Scientist: The target is a DNA-binding MarR family transcriptional regulator from Streptosporangiales.

Target sequence: MPSQPRDLAHDLSQILRDLVTLIRRSTDPGLLSAPQISILSSLEHGPRRITALAGEHGVRTPTMTTHITRLQAAGTVHRGTDAADGRAVVVELTDHGRRLLATARQARIDHLTARLRHLTDDERSAIAAALPHLAKLTAAPDPESLPPAARTPRRDQEDQEN

Starting binder: PSFRERLRDLLERVLEYYRENGRRPPPPPRPPRAERKKVRNLALFAPEDIVEEFEAAEASGDPEDLEDLLYSIEDWLYWFGDEEDVERLIRLLR

Folding the sequences together gives this model.
Amino acid sequence: MPSQPRDLAHDLSQILRDLVTLIRRSTDPGLLSAPQISILSSLEHGPRRITALAGEHGVRTPTMTTHITRLQAAGTVHRGTDAADGRAVVVELTDHGRRLLATARQARIDHLTARLRHLTDDERSAIAAALPHLAKLTAAPDPESLPPAARTPRRDQEDQEN
Amino acid sequence: PSFRERLRDLLERVLEYYRENGRRPPPPPRPPRAERKKVRNLALFAPEDIVEEFEAAEASGDPEDLEDLLYSIEDWLYWFGDEEDVERLIRLLR
Repeated sequence: MPSQPRDLAHDLSQILRDLVTLIRRSTDPGLLSAPQISILSSLEHGPRRITALAGEHGVRTPTMTTHITRLQAAGTVHRGTDAADGRAVVVELTDHGRRLLATARQARIDHLTARLRHLTDDERSAIAAALPHLAKLTAAPDPESLPPAARTPRRDQEDQEN
Repeated sequence: PSFRERLRDLLERVLEYYRENGRRPPPPPRPPRAERKKVRNLALFAPEDIVEEFEAAEASGDPEDLEDLLYSIEDWLYWFGDEEDVERLIRLLR
């Protein structure tokens, strides 16, 4: 039965991998890379400190500085100083960066929209009905991050530590 | 070995596994909770994006960024990249 959690996890893992591949291959290589879209998206609602961007993107500040230097050379961002702290460097989108981000996002949406049109109305409705449930999966806490009292002990896992 | 050599060696081992087994290698056992690193979400990164990120980390001069990135690329190889992606990465890193 596909409703068994283990069997569902196998099926879901396969479909997610295929969907990720689909999205990756829909990207226009002449616009923005995935790292660039991600960083520019973080700047959409105002200037950000480089240290904050680094934390959000899971890199250390020197690597984020390298990305920002490349984005600035491409004319998509510029550096300034934080009005509240004149020693802090902030980054914000240029008009060019904002337009390029919007174009890249629209191209991805257009690609997905075209693929969804090949489905029936019932198939699209079924996908739409599933979206809130999938959102629950991403919002749920990682069972391994819960206190030990809140989870079932895993007998097999006790012997697998390095 | 350099970080670039370490990445190339990892990719070649993964490609060999695909060729011998016809499927993605299984992920290694998870380390104890106290030793786990946070894995970056690279799910939407194409091989070209992986190289861009690696080169940014190389240019930063921070070896801890490169260590963290290699850990996340390994996770990407187990969950998201396919054989064609691995072959593409090897070509791009030459």

Colleague: All structures here, and all effects of edits on binding, are computed rather than measured.

Scientist: The first binder mutant is A56I/A59E, in helix 2. A56 rests against target T66 and H67, while A59 only grazes T66. What happens?

Colleague: It is expected to enhance affinity and becomes the baseline. I56 keeps both contacts and reaches target R70, while E59 lies against T66 and forms a salt bridge with R70. Fuller packing and charge pairing may both help, though their contributions cannot be separated.

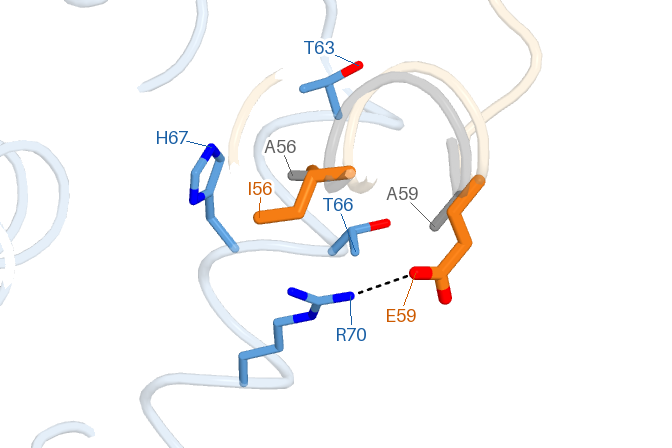
Binder edits A56I/A59E, with old side chains gray, new ones orange, and target T63, T66, H67 and R70 blue. Each close-up shows one of several predicted models, with close polar atoms joined by dashes; the text goes by what most predictions agree on, which may be fewer bonds.

Scientist: Carrying those forward, what about V39T/W79M? Loop residue V39 has no stable partner, and W79 in helix 3 hydrogen-bonds through its backbone to target R17.

Colleague: Predicted affinity is about the same, so the baseline stays. T39 remains unengaged and M79 keeps the bond, which presumably needs no particular side chain.

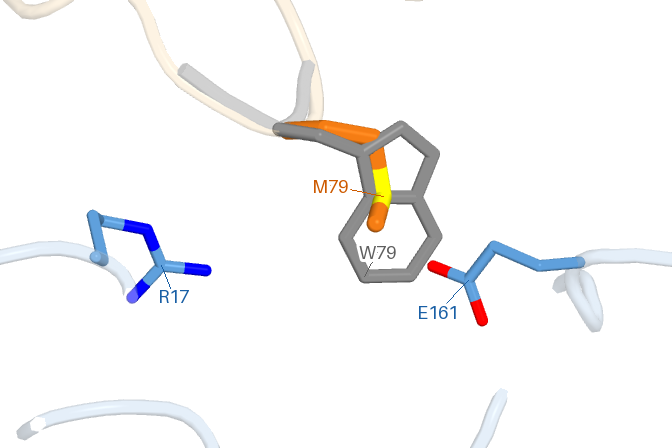
Binder edit W79M with target R17 and E161.

Scientist: And R24K/E53H? Binder R24 lies against the similarly charged target R17, and binder E53 hydrogen-bonds to target H67.

Colleague: That mutant is inferior by the score. K24 just brushes target S13, and H53 touches target V59 and H67 without the hydrogen bond. The binder shifts, losing salt bridges from its E64 and E84 to target R60 and R25. Either edit could be unsettling the fit.

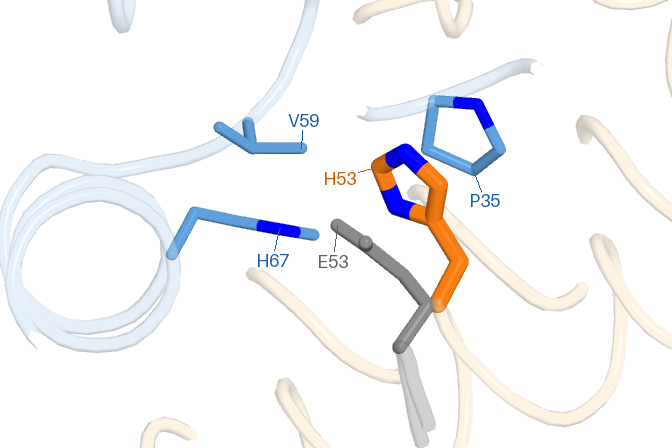
Binder edit E53H with target P35, V59 and H67.

Scientist: How does D49F/E84D fare? D49 in helix 2 touches target P35, and E84 in helix 4 pairs with target R25.

Colleague: It is expected to reduce affinity sharply. F49 meets target S33 and P35, while the shorter D84 hardly reaches R25. A bulky ring may fit poorly there, and the broken salt bridge may add to the cost.

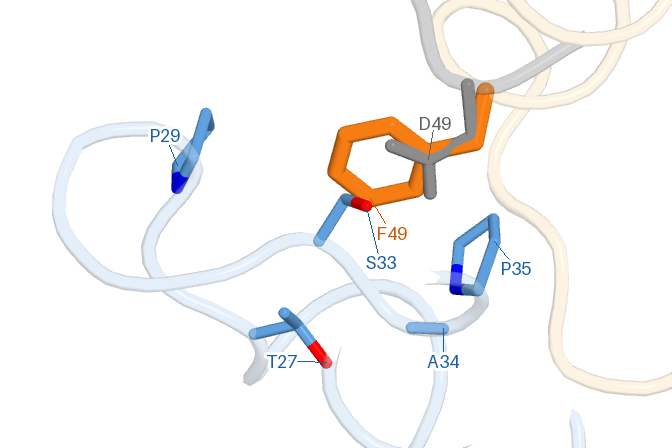
Binder edit D49F with target S33, A34 and P35.

Scientist: Next is F45N/P47T. Loop residue F45 covers target A34 and P35, and P47 skims target R24.

Colleague: By the score, it is far inferior. N45 retains only P35, and T47 has no lasting contact. That nonpolar patch probably prefers a ring to a small amide, though removing proline could also loosen the start of helix 2.

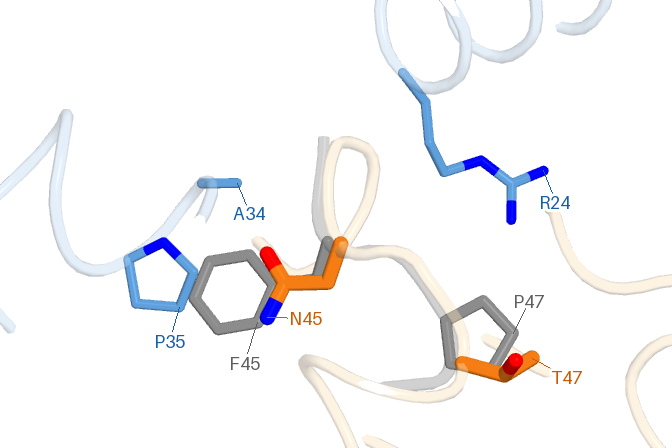
Binder edits F45N/P47T with target R24, A34 and P35.

Scientist: What of V39H/A57S? V39 has no regular contact, and A57 scarcely reaches target T63.

Colleague: It is level with the baseline, which stays. H39 finds no partner and S57 remains at the fringe of T63, so neither seems to contribute much.

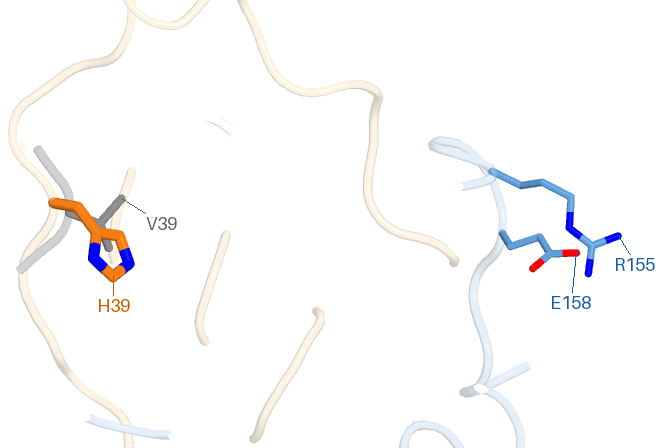
Binder edit V39H with target R155 and E158.

Scientist: R24H/L44Q changes two loop residues. Binder R24 leans on target R17, and L44 on target I23. The result?

Colleague: This is expected to reduce affinity. H24 hydrogen-bonds to R17, and Q44 leaves I23 to bond with target R108. The new polar bonds may not repay the lost hydrophobic contact, although both mutants replacing binder R24 fall behind, so that edit may matter too.

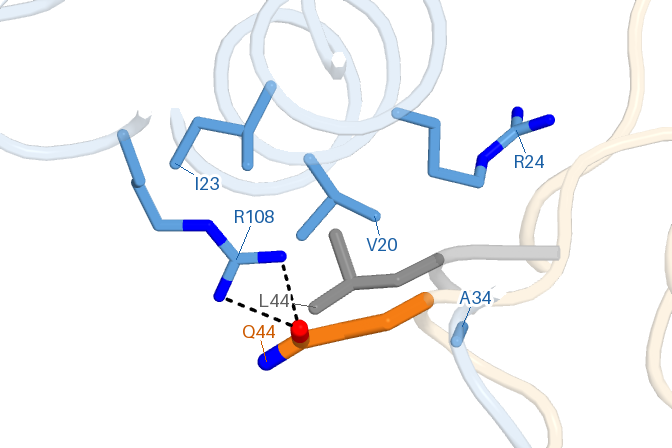
Binder edit L44Q with target I23, R24 and R108.

Scientist: And R30Q/S60A? R30 has no persistent contact in this baseline. S60 sits against target P62 and T63, hydrogen-bonding to the latter.

Colleague: Predicted affinity hardly moves, and neither edit is kept. A60 touches both residues without the hydrogen bond, suggesting that the hydroxyl is dispensable.

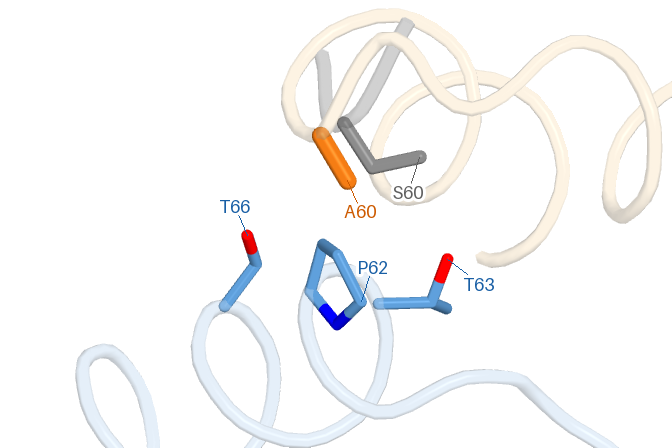
Binder edit S60A with target P62, T63 and T66.

Scientist: In helix 3, what does E64L/D75G do? E64 forms a salt bridge with target R60, while D75 has no steady partner.

Colleague: The score is comparable, leaving the baseline in place. L64 still lies along R60. Losing the charge may be tolerable because binder D68 also pairs with that arginine.

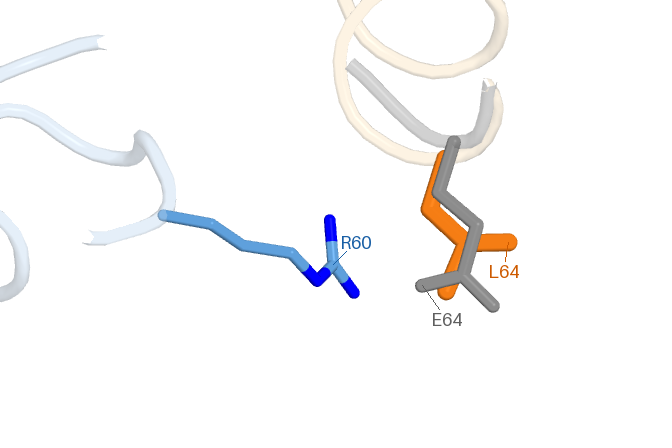
Binder edit E64L with target R60.

Scientist: Consider K38R/I56E. K38 makes no stable contact, and I56 nestles against target T66, H67 and R70.

Colleague: That is expected to reduce affinity greatly. R38 stays unengaged. E56 gains a hydrogen bond to H67 and a salt bridge to R70, but binder E59 loses its own bridge to R70. The acids plausibly compete, and partly burying a charge in place of isoleucine may be costly.

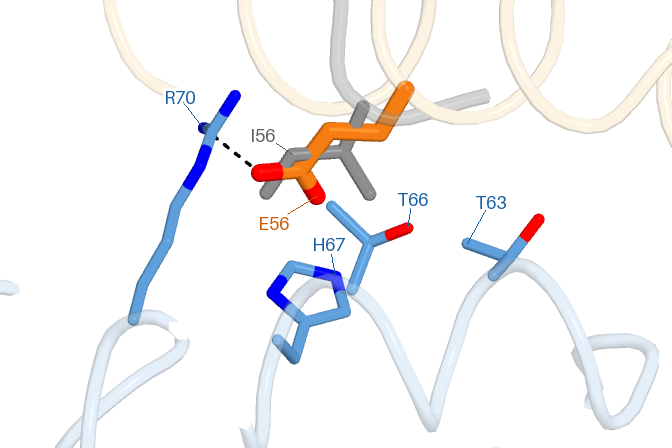
Binder edit I56E with target T63, T66, H67 and R70.

Scientist: What about A46Q/F80W? A46 touches target R24, and the backbone of F80 hydrogen-bonds to that same arginine.

Colleague: It roughly ties the baseline and is not adopted. Q46 adds hydrogen bonds to the target backbone at R24 and T27. W80 keeps its bond and contacts target R17 and V20. The contacts don't explain why no gain follows.

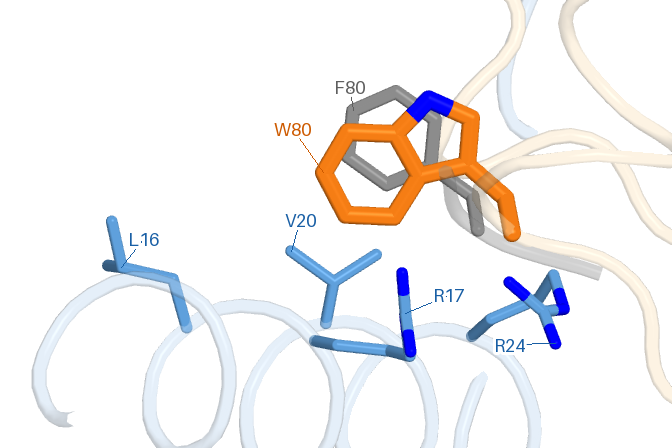
Binder edit F80W with target L16, R17, V20 and R24.

Scientist: Then D75Q/F80Q, replacing the unengaged D75 and again F80, with its backbone bond to target R24?

Colleague: Affinity is expected to hold steady, so the baseline stands. Q75 has no stable partner, while Q80 preserves the bond and touches target V20. The ring at binder position 80 appears optional.

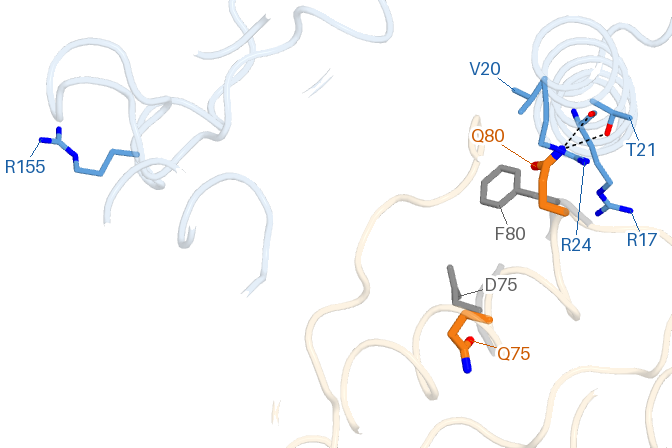
Binder edits D75Q/F80Q with target R17, V20, T21, R24 and R155.

Scientist: How about A46K/I56M? A46 adjoins target R24, and I56 spans target T66, H67 and R70.

Colleague: The score rates it inferior. K46 adds a bond to the backbone of target T27, and M56 keeps the same neighbours, but contacts with target R25, V59 and R60 drop away elsewhere. Flexible methionine may fit less snugly, or lysine may be unwelcome near the target's arginines.

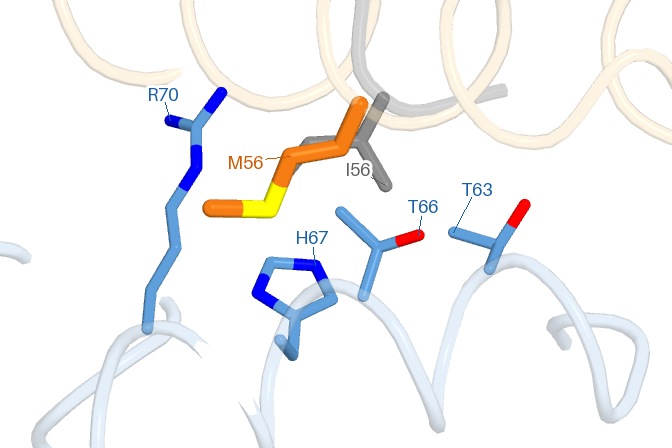
Binder edit I56M with target T63, T66, H67 and R70.

Scientist: And V39R/Y78W? V39 lacks a partner, and Y78 only brushes target R17.

Colleague: There is no clear change by the score, and neither is retained. R39 makes no lasting contact and W78 still just grazes R17, so both positions look peripheral.

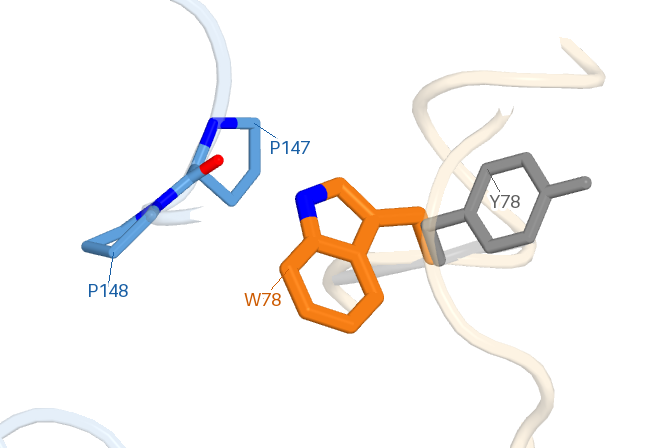
Binder edit Y78W with target P147 and P148.

Scientist: What follows from R33Q/I56S? Loop residue R33 faintly touches target R151, while I56 rests on target T66, H67 and R70.

Colleague: The pair is expected to reduce affinity. Q33 has no steady contact. S56 touches T66 and H67 and hydrogen-bonds to R70, while some packing against target V59 and R60 disappears. Losing isoleucine's nonpolar bulk is the likelier cause, though it isn't isolated.

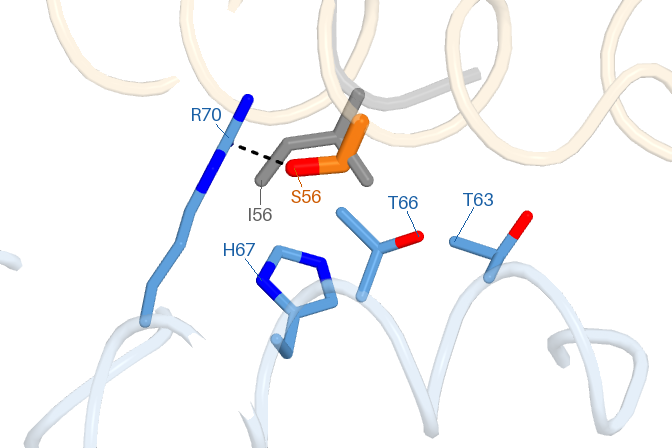
Binder edit I56S with target T63, T66, H67 and R70.

Scientist: Now D68M/F80Y. D68 has a salt bridge to target R60, and F80 its backbone bond to target R24.

Colleague: Predicted affinity is essentially unchanged, and the baseline remains. M68 lets go of R60, while Y80 keeps the bond. As at binder position 64, a single bridge to R60 seems expendable, perhaps because neighbouring acids remain.

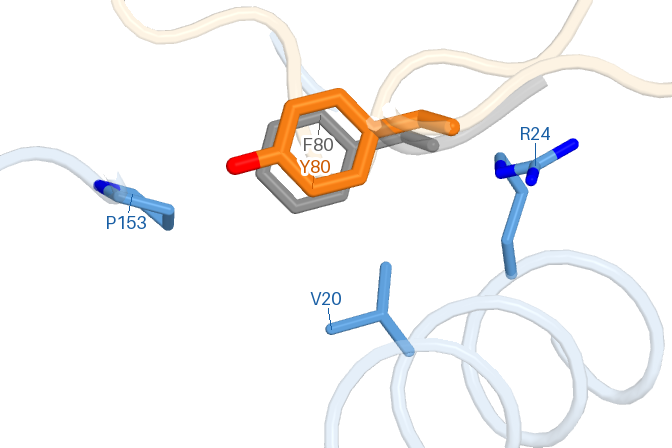
Binder edit F80Y with target V20, R24 and P153.

Scientist: What about F45Y/A46N? F45 lies over target A34 and P35, and A46 against target R24.

Colleague: It is superior by the score and becomes the baseline. Y45 preserves the ring's contacts, and N46 hydrogen-bonds to both the backbone and side chain of target R24. Binder L44, D49 and E52 also gain contacts. Glutamine and lysine at 46 reach the target backbone too, without a gain, so the side-chain bond may be what helps, but tyrosine could contribute as well.

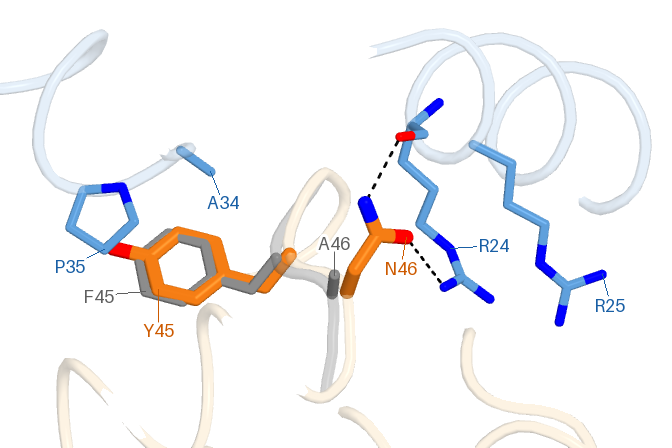
Binder edits F45Y/A46N with target R24, R25, A34 and P35.

Scientist: On that baseline, how does I56E/D85Y do? I56 contacts target T66, H67 and R70, and D85 forms salt bridges with target R24 and R25.

Colleague: It is expected to reduce affinity by a wide margin. E56 again bonds to H67 and R70. Y85 rests on target R24 with both bridges gone, and binder N46 loses its hydrogen bonds to that arginine. Both mutants carrying I56E fall far behind, which implicates that edit, though D85Y may share the blame.

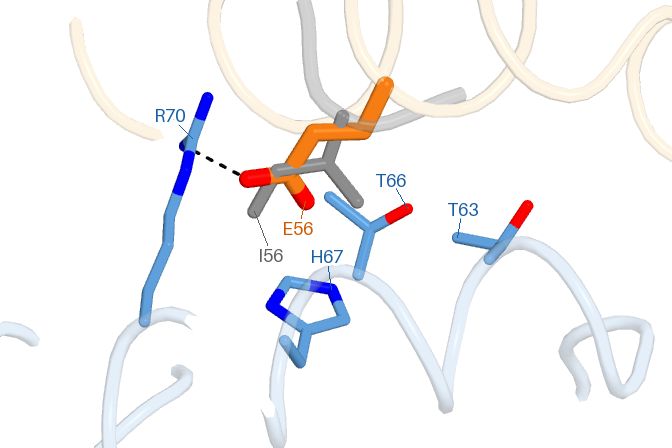
Binder edit I56E with target T63, T66, H67 and R70.

Scientist: Which design is best overall?

Colleague: A56I/A59E/F45Y/A46N, which is far superior to the start by the score and has a confidently predicted interface.

Final binder: PSFRERLRDLLERVLEYYRENGRRPPPPPRPPRAERKKVRNLALYNPEDIVEEFEIAEESGDPEDLEDLLYSIEDWLYWFGDEEDVERLIRLLR

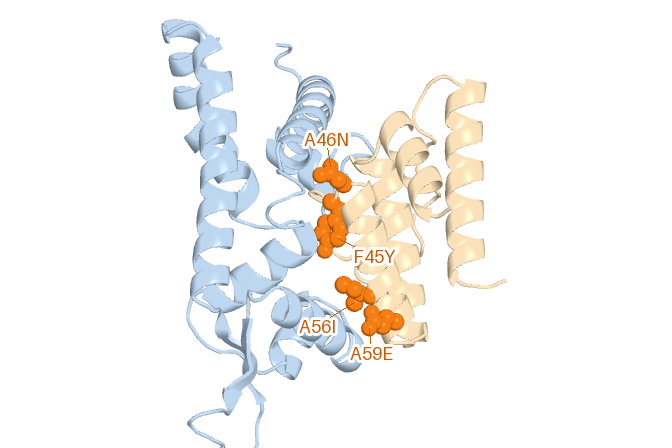
The final complex, with the target pale blue, the binder pale orange, and side chains that differ from the start as orange spheres.

Scientist: So what does this target want from a binder?

Colleague: Since the edits come in pairs, individual preferences are inferred. The predictions favor a branched hydrophobic residue at binder 56 against target T66, H67 and R70, with an acid at 59 pairing with R70. In the binder loop, they favor leucine at 44 on target I23, an aromatic ring at 45 over target A34 and P35, and asparagine at 46 bonding to target R24. They also support keeping binder R24, D49 and E53, and the acids facing target R24, R25 and R60, although one bridge to R60 can be spared.

Binder positions 39, 75 and 80 appear tolerant. The changes to avoid are glutamate at 56 above all, serine or methionine there, a small polar residue at 45, and probably a bulky ring at 49. In these models, extra hydrogen bonds do not make up for losing a well-fitted nonpolar side chain.